Researcher: This site on TrkA, a potassium uptake protein from Bacillota, mixes hydrophobic side chains with charges of both signs. How does a helical minibinder cover the first while satisfying the second?

The target sequence: MKSILVIGMGRFGTYLAQNLADMGNQVMVVDKDEDIIERLAPRFTDALAGDCSQEEVLKEIGVNNFDVVFVTMGASFQSSLEVSALAKDLGAKHVVSMSGSEIQSKFLLRNGADEVIYPQKDMALKTAVRYNAENIFDFIQLDNDNGIFELAIPEEWVGKDVVSANIRKEYNLNVLAVKKGGVETVLAIAGYVFAPQDHVIVAGSFKDVERLKK

The starting binder: NIEETRKEYKRANKELDEIQEKIVKLEEERENGGDDGDEEELEKLYDEFDKKFKVYLKALRKLRKEIRKENQ

Folding the sequences together gives this model.
């Protein structure tokens, strides 16, 4: 359970705050638009209509008392930068700011943000990876070249276990788990025999995963 | 007084905007495959931006205090 402040209740901020509240956190939401706050207030622990670019508003909120402060103000980069810097100056423990570009990310990280998120870029990559390949069901990017992937079992693995399929040596992939029938997660065991409807969860490179498409 | 404080704020904001525009232009030139740009020049401009951003924030705070004094 964490104490969380979300500043800027656009689409992303609203979904973020709702998901964090649903996970059992104490969430306070702030937006300068009174109509937005009036609609959202019943859904959260606390809600305030205020302009967080004004230092006095951030002081009243007590930003230093929150475990995380999200700055999710998509409409104005200058306001996002001001709020991020002011929140940090007032003692915010961890500032996460939404960015609209690589250049904005650099400015934010230099001036108050401990972390940036860039939702459009992140989702575009996820969507491209999913639809570029026929056999990828999900992935987590670890770095530019590597990730964790949920894949359909190749036909040649059916009837084999991890050892007899020789996956690490032949494919340069590390099996982490199996999804039995594509649904039920099972820890990868050397004795588990792959079935046609299974998915596999592997660590490896995008390049090596692409080779499985054959 | 409020007039002097407002003038300071506007000057700080203008200087900040000018540096930001230089940085954006150089970063776009790097991305578009032109001259790679001077990595040292970019770092100096980012450092200058950071310094002037702090000056800008101080000017903004001061202006807001003067506005409150006028309104009591």
């Amino acid at each position: 359970m964490k104490s969380i402040l979300v500043i800027g209740m656009g689409r992303f901020g609203t979904y973020l705050a709702q998901n964090l509240a649903d996970m059992g956190n104490q969430v306070m939401v702030v937006d300068k638009d009174e109509d937005i706050i009036e609609r959202l207030a019943p859904r959260f622990t606390d809600a305030l209509a205020g302009d967080c670019s004004q230092e006095e508003v951030l002081k009243e909120i007590g930003v230093n008392n929150f475990d995380v402060v999200f700055v999710t103000m998509g409409a104005s980069f200058q306001s996002s930068l001001e709020v991020s810097a002011l929140a940090k100056d007032l003692g915010a423990k961890h500032v996460v700011s939404m960015s609209g570009s690589e250049i904005q990310s650099k400015f934010l990280l230099r001036n108050g943000a401990d972390e940036v998120i860039y939702p459009q870029k992140d989702m575009a990559l996820k969507t491209a990876v999913r639809y570029n390949a026929e056999n990828i069901f999900d992935f987590i990017q670890l770095d530019n070249d590597n990730g964790i992937f949920e894949l359909a079992i190749p036909e040649e693995w059916v009837g084999k276990d991890v050892v007899s399929a020789n996956i690490r040596k032949e494919y340069n992939l590390n099996v982490l788990a199996v999804k039995k029938g594509g649904v039920e997660t099972v820890l990868a065991i050397a004795g588990y025999v792959f079935a046609p409807q299974d998915h596999v969860i592997v660590a490896g490179s995008f390049k090596d995963v692409e080779r499985l498409k054959k | 007084n409020i007039e002097e404080t407002r003038k300071e704020y506007k000057r700080a904001n203008k200087e900040l905007d000018e540096i930001q525009e230089k940085i954006v232009k150089l970063e776009e030139e790097r991305e578009n495959g032109g001259d790679d740009g001077d990595e040292e020049e970019l770092e100096k401009l980012y450092d200058e931006f950071d310094k002037k951003f702090k000056v800008y924030l101080k000017a903004l705070r001061k202006l807001r205090k003067e506005i409150r004094k006028e309104n009591q």

Modeller: Every structure and binding outcome here is computed, not measured. Mutations are always in the binder, and each variant is compared with the current lead, initially the starting design.

Researcher: Tyr46, on the second helix, lies against target Lys106, Phe107 and Arg110. What is your verdict on Tyr46 to Phe?

Modeller: Neutral; predicted binding is flat, so the lead stays. Phe keeps those contacts and, like binder Ile23, gains target Ile103. The hydroxyl seems dispensable.

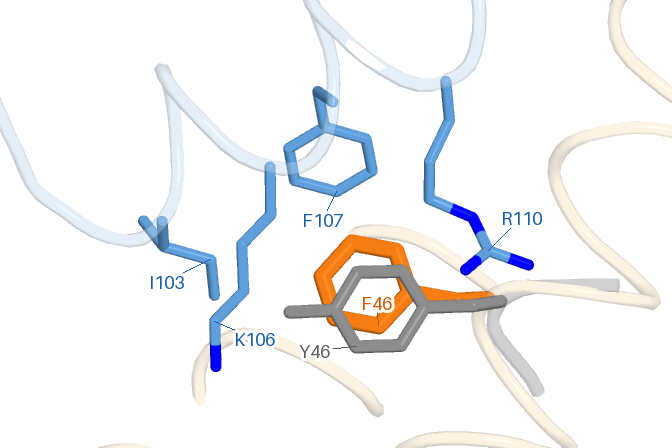
Tyr46 to Phe beside Ile103, Lys106, Phe107 and Arg110, with the old side chain gray, the new orange and target residues blue. Throughout, dashed lines are the polar contacts of just the one model drawn; some don't hold up in repeat predictions, and the text doesn't count them.

Researcher: Phe53, on the same helix, touches target Leu81, Glu82, Ala85 and Asn111. Does Phe53 to Leu improve or worsen binding?

Modeller: It greatly worsens predicted binding, leaving no reliable pose. Leucine probably cannot cover what the flat ring does.

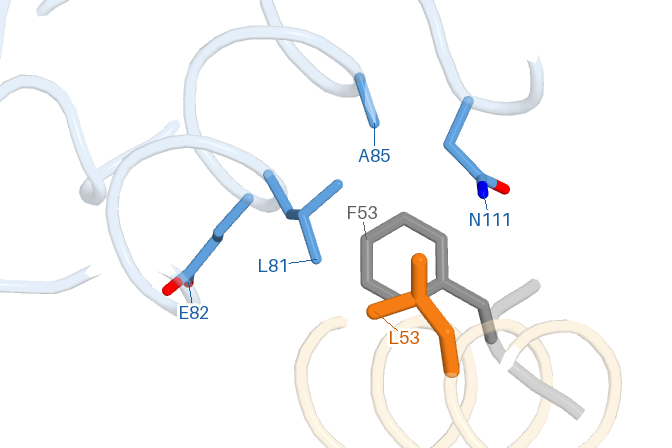
Phe53 to Leu near target Leu81, Glu82, Ala85 and Asn111.

Researcher: Asp50 packs and forms a salt bridge with target Arg110, and hydrogen-bonds to Asn111. Does Asp50 to Leu strengthen the hold?

Modeller: No, modelled binding gets far weaker and the placement becomes uncertain. Leucine can make neither polar interaction, which likely matters.

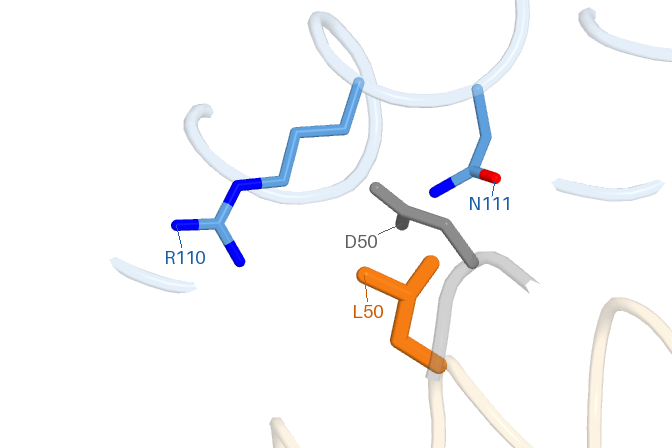
Asp50 to Leu near target Arg110 and Asn111.

Researcher: Would you anticipate weaker binding from Phe53 to Thr, at the ring contacting target Leu81 and Ala85?

Modeller: Yes, far weaker binding is anticipated, with no dependable pose. Small, polar threonine presumably leaves that surface uncovered.

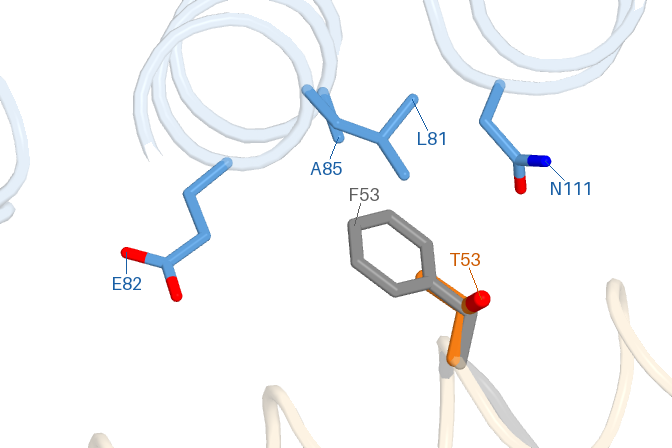
Phe53 to Thr, overlaid on the earlier pose, near target Leu81, Glu82, Ala85 and Asn111.

Researcher: Glu27, on the first helix, touches target Ile103 and pairs with Lys106. Would Glu27 to Tyr help or hurt?

Modeller: It is predicted to hurt. Tyr keeps Ile103 but loses the salt bridge, although binder Arg30 no longer sits near the like-charged Lys106. Either added bulk or lost negative charge could be responsible.

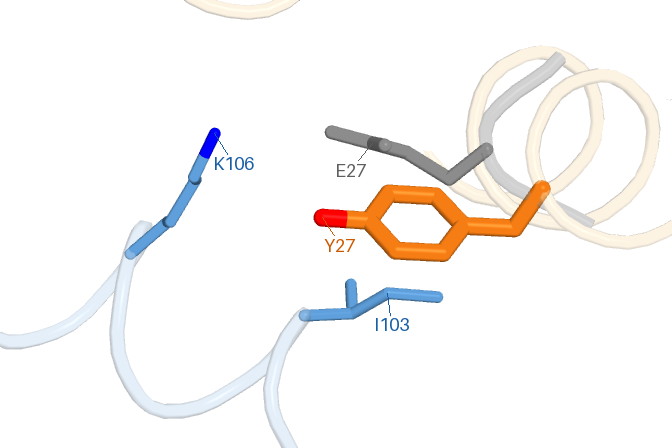
Glu27 to Tyr near target Ile103 and Lys106.

Researcher: Asp47 also forms a salt bridge with target Arg110. Your verdict on Asp47 to Glu?

Modeller: Neutral; computed binding hardly changes, and the lead stands. Glu only grazes Arg110, suggesting this bridge is secondary.

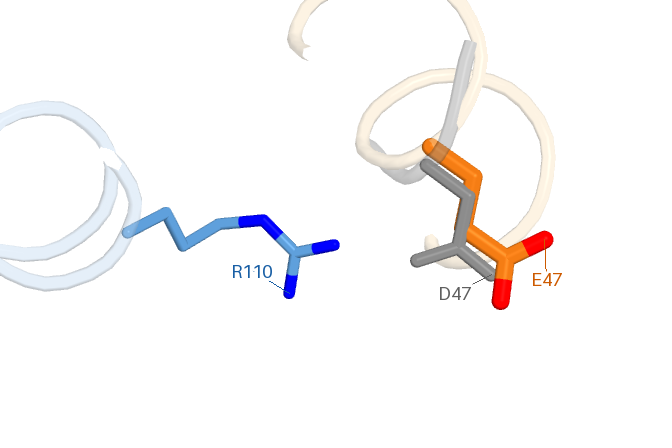
Asp47 to Glu near target Arg110.

Researcher: Does Asp50 to Gln, at the partner of target Arg110 and Asn111, improve or worsen things?

Modeller: It sharply worsens predicted binding. Gln hydrogen-bonds to the Arg110 backbone, but the original contacts go, as does binder Arg61's bridge to target Asp89. Polarity alone apparently cannot replace the carboxylate.

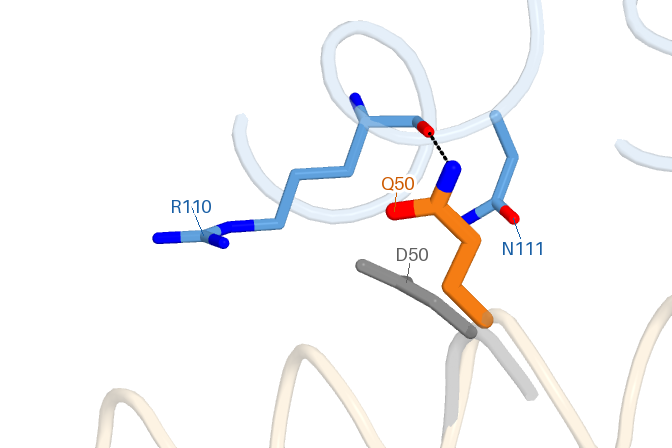
Asp50 to Gln near target Arg110 and Asn111.

Researcher: Arg30 sits near target Lys106, Phe53 against Leu81 and Ala85, and Leu57 against Glu82. Do Arg30 to Gln, Phe53 to Met and Leu57 to Tyr together strengthen the hold?

Modeller: No, predicted binding gets much weaker, with no settled pose. Losing Phe53 is a plausible cause, but the mutations cannot be separated.

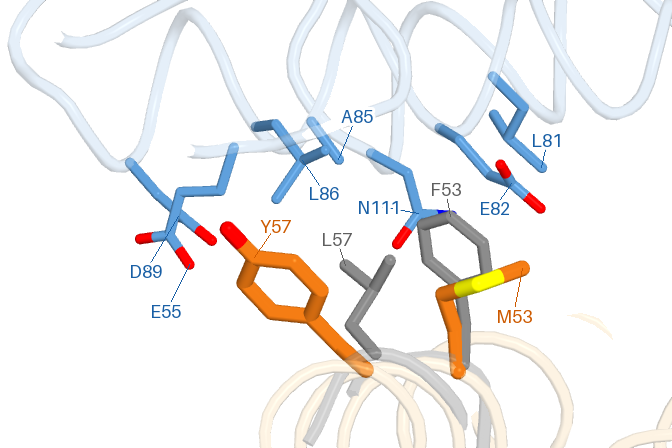
Phe53 to Met and Leu57 to Tyr, overlaid on the earlier pose, near target Leu81, Glu82, Ala85 and Leu86.

Researcher: Phe49, on the second helix, rests against target Leu81 and Phe107. Would you anticipate weaker binding from Phe49 to Tyr?

Modeller: Yes, weaker binding is anticipated. Both contacts remain, but binder Tyr56 loses its hydrogen bond to target Gln78. A hydroxyl may fit poorly in this hydrophobic spot.

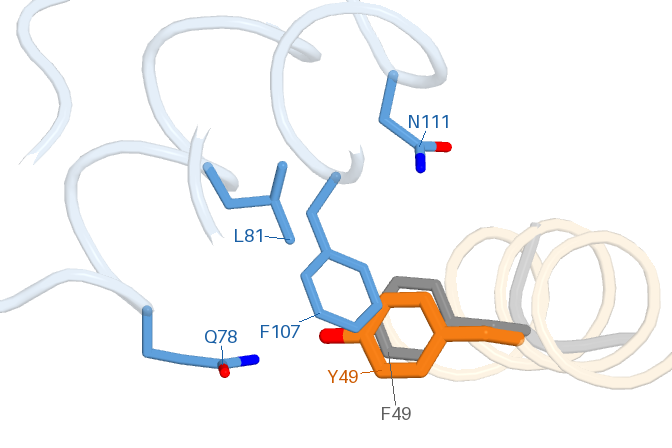
Phe49 to Tyr near target Gln78, Leu81, Phe107 and Asn111.

Researcher: Gln20 and Ile23, on the first helix, touch target Phe107, while Phe53 meets Leu81 and Ala85. Would combining Gln20 to Tyr, Ile23 to Pro and Phe53 to Tyr help or hurt?

Modeller: It hurts badly in the prediction, and no convincing pose emerges. Proline could disrupt the helix, though either tyrosine might contribute.

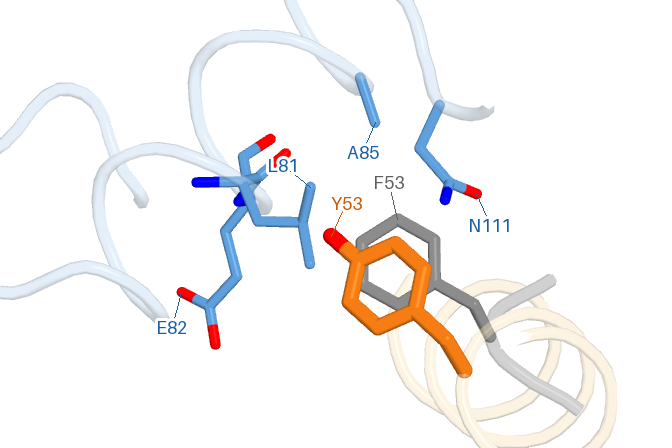
Phe53 to Tyr near target Leu81, Glu82, Ala85 and Asn111.

Researcher: Your verdict on Phe49 to Pro, replacing the ring on target Leu81 and Phe107?

Modeller: Unfavourable; modelled binding drops steeply, without a trustworthy pose. Proline removes the ring and a backbone hydrogen-bond donor, probably harming both packing and helix.

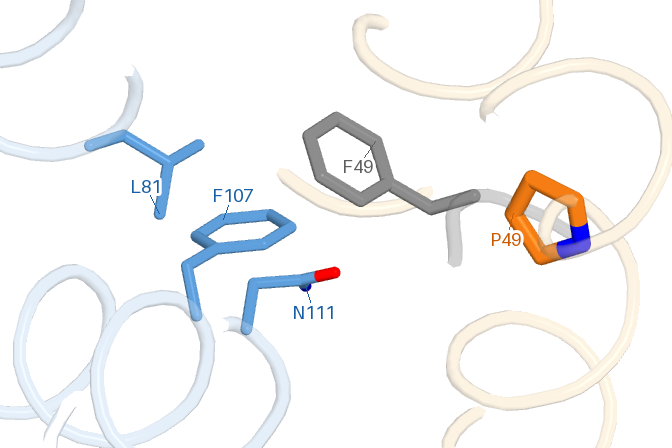
Phe49 to Pro, overlaid on the earlier pose, near target Leu81, Phe107 and Asn111.

Researcher: Does Phe53 to Val, again opposite target Leu81 and Ala85, improve or worsen binding?

Modeller: It worsens predicted binding severely, and the pose is unresolved. As with leucine, hydrophobicity seems insufficient without the ring's size and shape.

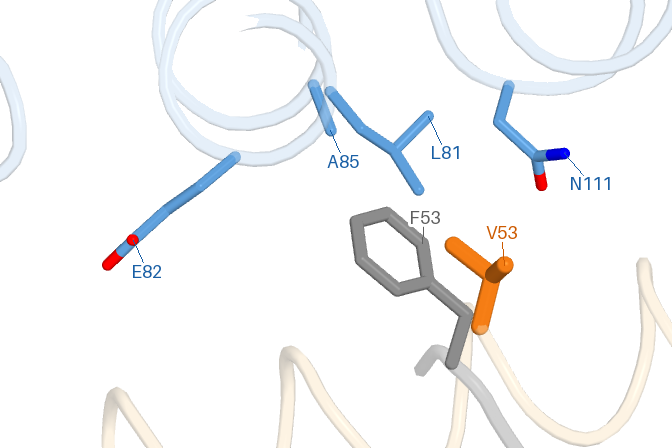
Phe53 to Val near target Leu81, Glu82, Ala85 and Asn111.

Researcher: Val24, on the first helix, just brushes target Ile103. Does Val24 to Ala strengthen the hold?

Modeller: No, computed binding gets weaker. Ala makes no lasting contact, binder Gln20 leaves target Phe107, and binder Glu27 leaves Ile103 and Lys106. The second helix gains packing on target Ile103, Leu86 and Glu82. Valine may help seat the first helix.

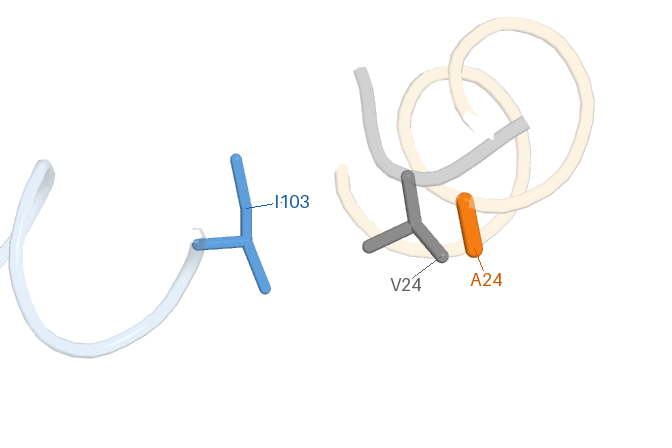
Val24 to Ala near target Ile103.

Researcher: Would you anticipate weaker binding from Asp50 to Trp, replacing the links to target Arg110 and Asn111?

Modeller: Yes, weaker binding is anticipated. Trp packs against target Phe107, Arg110 and Asn111, and the pose shifts. The first helix loses packing on Phe107 and Ile103, while binder Gln20 reaches target Gln78 and binder Tyr46 reaches Phe77 and Ile103. The new contacts perhaps compensate only partly for the carboxylate.

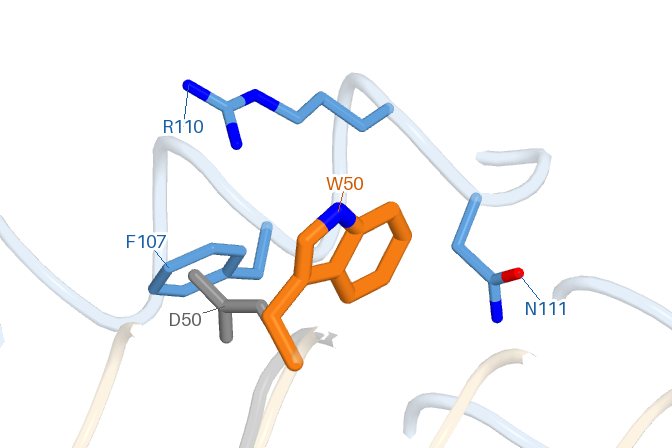
Asp50 to Trp near target Phe107, Arg110 and Asn111, with the old binder overlaid on the new pose.

Researcher: Tyr46 covers target Lys106, Phe107 and Arg110, Tyr56 hydrogen-bonds to Gln78 and Glu82, and Arg68 pairs with Glu56. Would Tyr46 to Lys, Tyr56 to Phe and Arg68 to Phe together help or hurt?

Modeller: They are predicted to hurt greatly, leaving no credible pose. Lysine would face positive charges, and the phenylalanines cannot keep those polar bonds; any of these might matter.

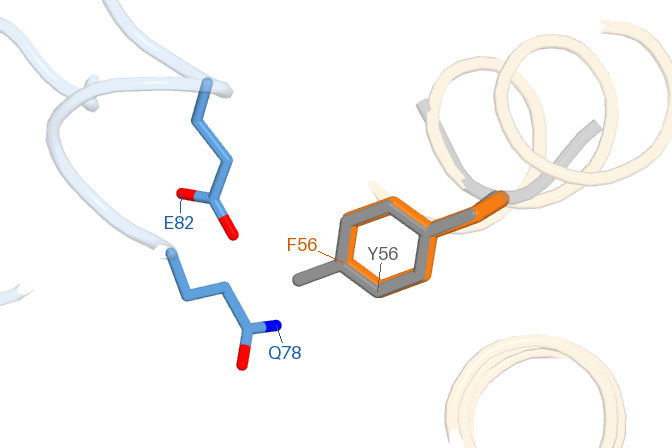
Tyr56 to Phe, overlaid on the earlier pose, near target Gln78 and Glu82.

Researcher: Gln20 touches target Phe107, Glu27 meets Ile103 and Lys106, and Tyr46 covers Lys106, Phe107 and Arg110. Your verdict on Gln20 to Met, Glu27 to Asp and Tyr46 to Phe together?

Modeller: Favourable; predicted binding goes up, making this the current lead. Met20 keeps target Phe107, Asp27 keeps Ile103 without the salt bridge, and Phe46 and Ile23 gain Ile103. Better hydrophobic coverage may explain it. Phe46 alone is neutral, but no single mutation can be credited.

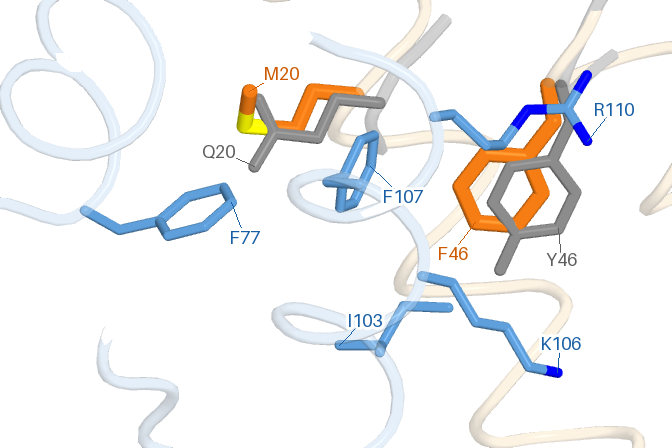
Tyr46 to Phe and Gln20 to Met near target Phe77, Ile103, Lys106, Phe107 and Arg110.

Researcher: In that lead, Arg30 neighbours target Lys106, Phe49 touches Leu81 and Phe107, and Phe53 touches Leu81 and Ala85. Do Arg30 to Ile, Phe49 to Gly and Phe53 to Leu improve or worsen binding?

Modeller: They worsen modelled binding drastically, with no clear pose. Removing both rings probably strips the central packing, consistent with Phe53 to Leu alone.

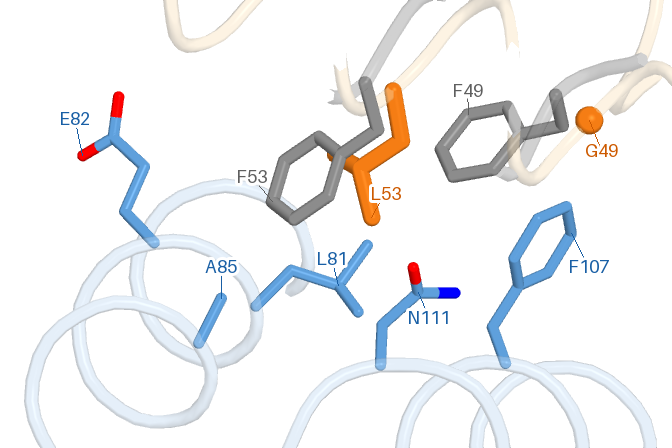
Phe53 to Leu and Phe49 to Gly near target Leu81, Glu82, Ala85, Phe107 and Asn111.

Researcher: Arg64, late in the second helix, hydrogen-bonds to target Ser53 and touches Gln54, both in a loop. Does Arg64 to Tyr strengthen the hold?

Modeller: Yes, it strengthens predicted binding and becomes the current lead. Tyr keeps Gln54 but loses Ser53. Binder Leu57 gains target Leu86, and binder Leu60 gains Glu82 as Phe53 leaves it. The helix may settle more snugly.

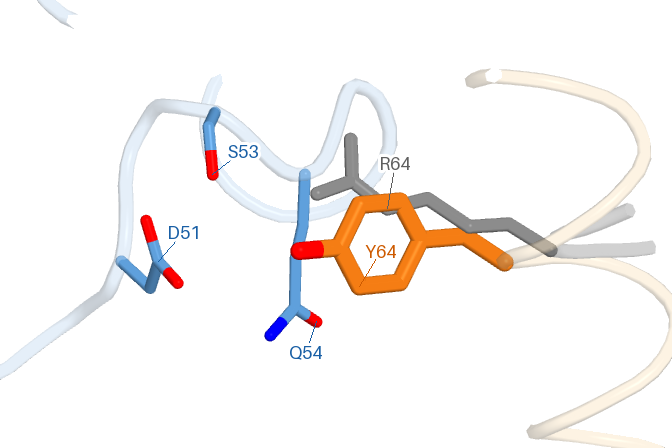
Arg64 to Tyr near target Asp51, Ser53 and Gln54.

Researcher: Which design is best overall?

Modeller: That one, carrying Met20, Asp27, Phe46 and Tyr64. It has a confidently modelled interface and is predicted to bind better than the start.

Its sequence: NIEETRKEYKRANKELDEIMEKIVKLDEERENGGDDGDEEELEKLFDEFDKKFKVYLKALRKLYKEIRKENQ

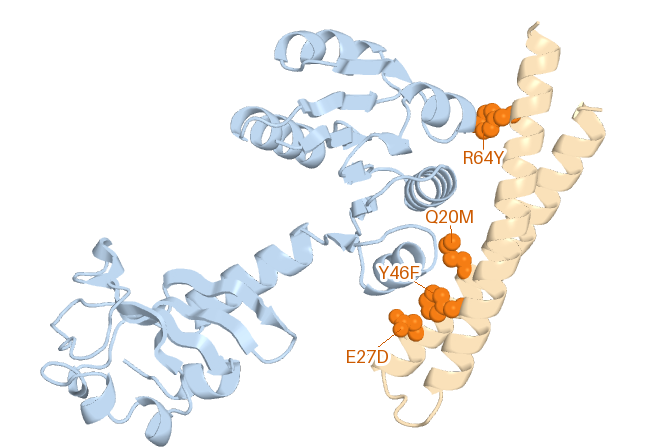
The final complex, with the target pale blue, the binder pale orange and changed side chains as orange spheres.

Researcher: What does this target want from a binder?

Modeller: The predictions favour Phe49 and Phe53 over target Leu81, Phe107 and Ala85, with Asp50 engaging target Arg110 and Asn111. Around that core they favour an aromatic ring at binder position 46, Val24 retained, Tyr64 against target Gln54, and the combination of Met20, Asp27 and Phe46 on the Ile103 and Phe107 patch. Binder position 47 accepts either acid. They disfavour smaller side chains at 53, uncharged replacements at 50, tyrosine at 27 or 49, and proline within the contacting helices.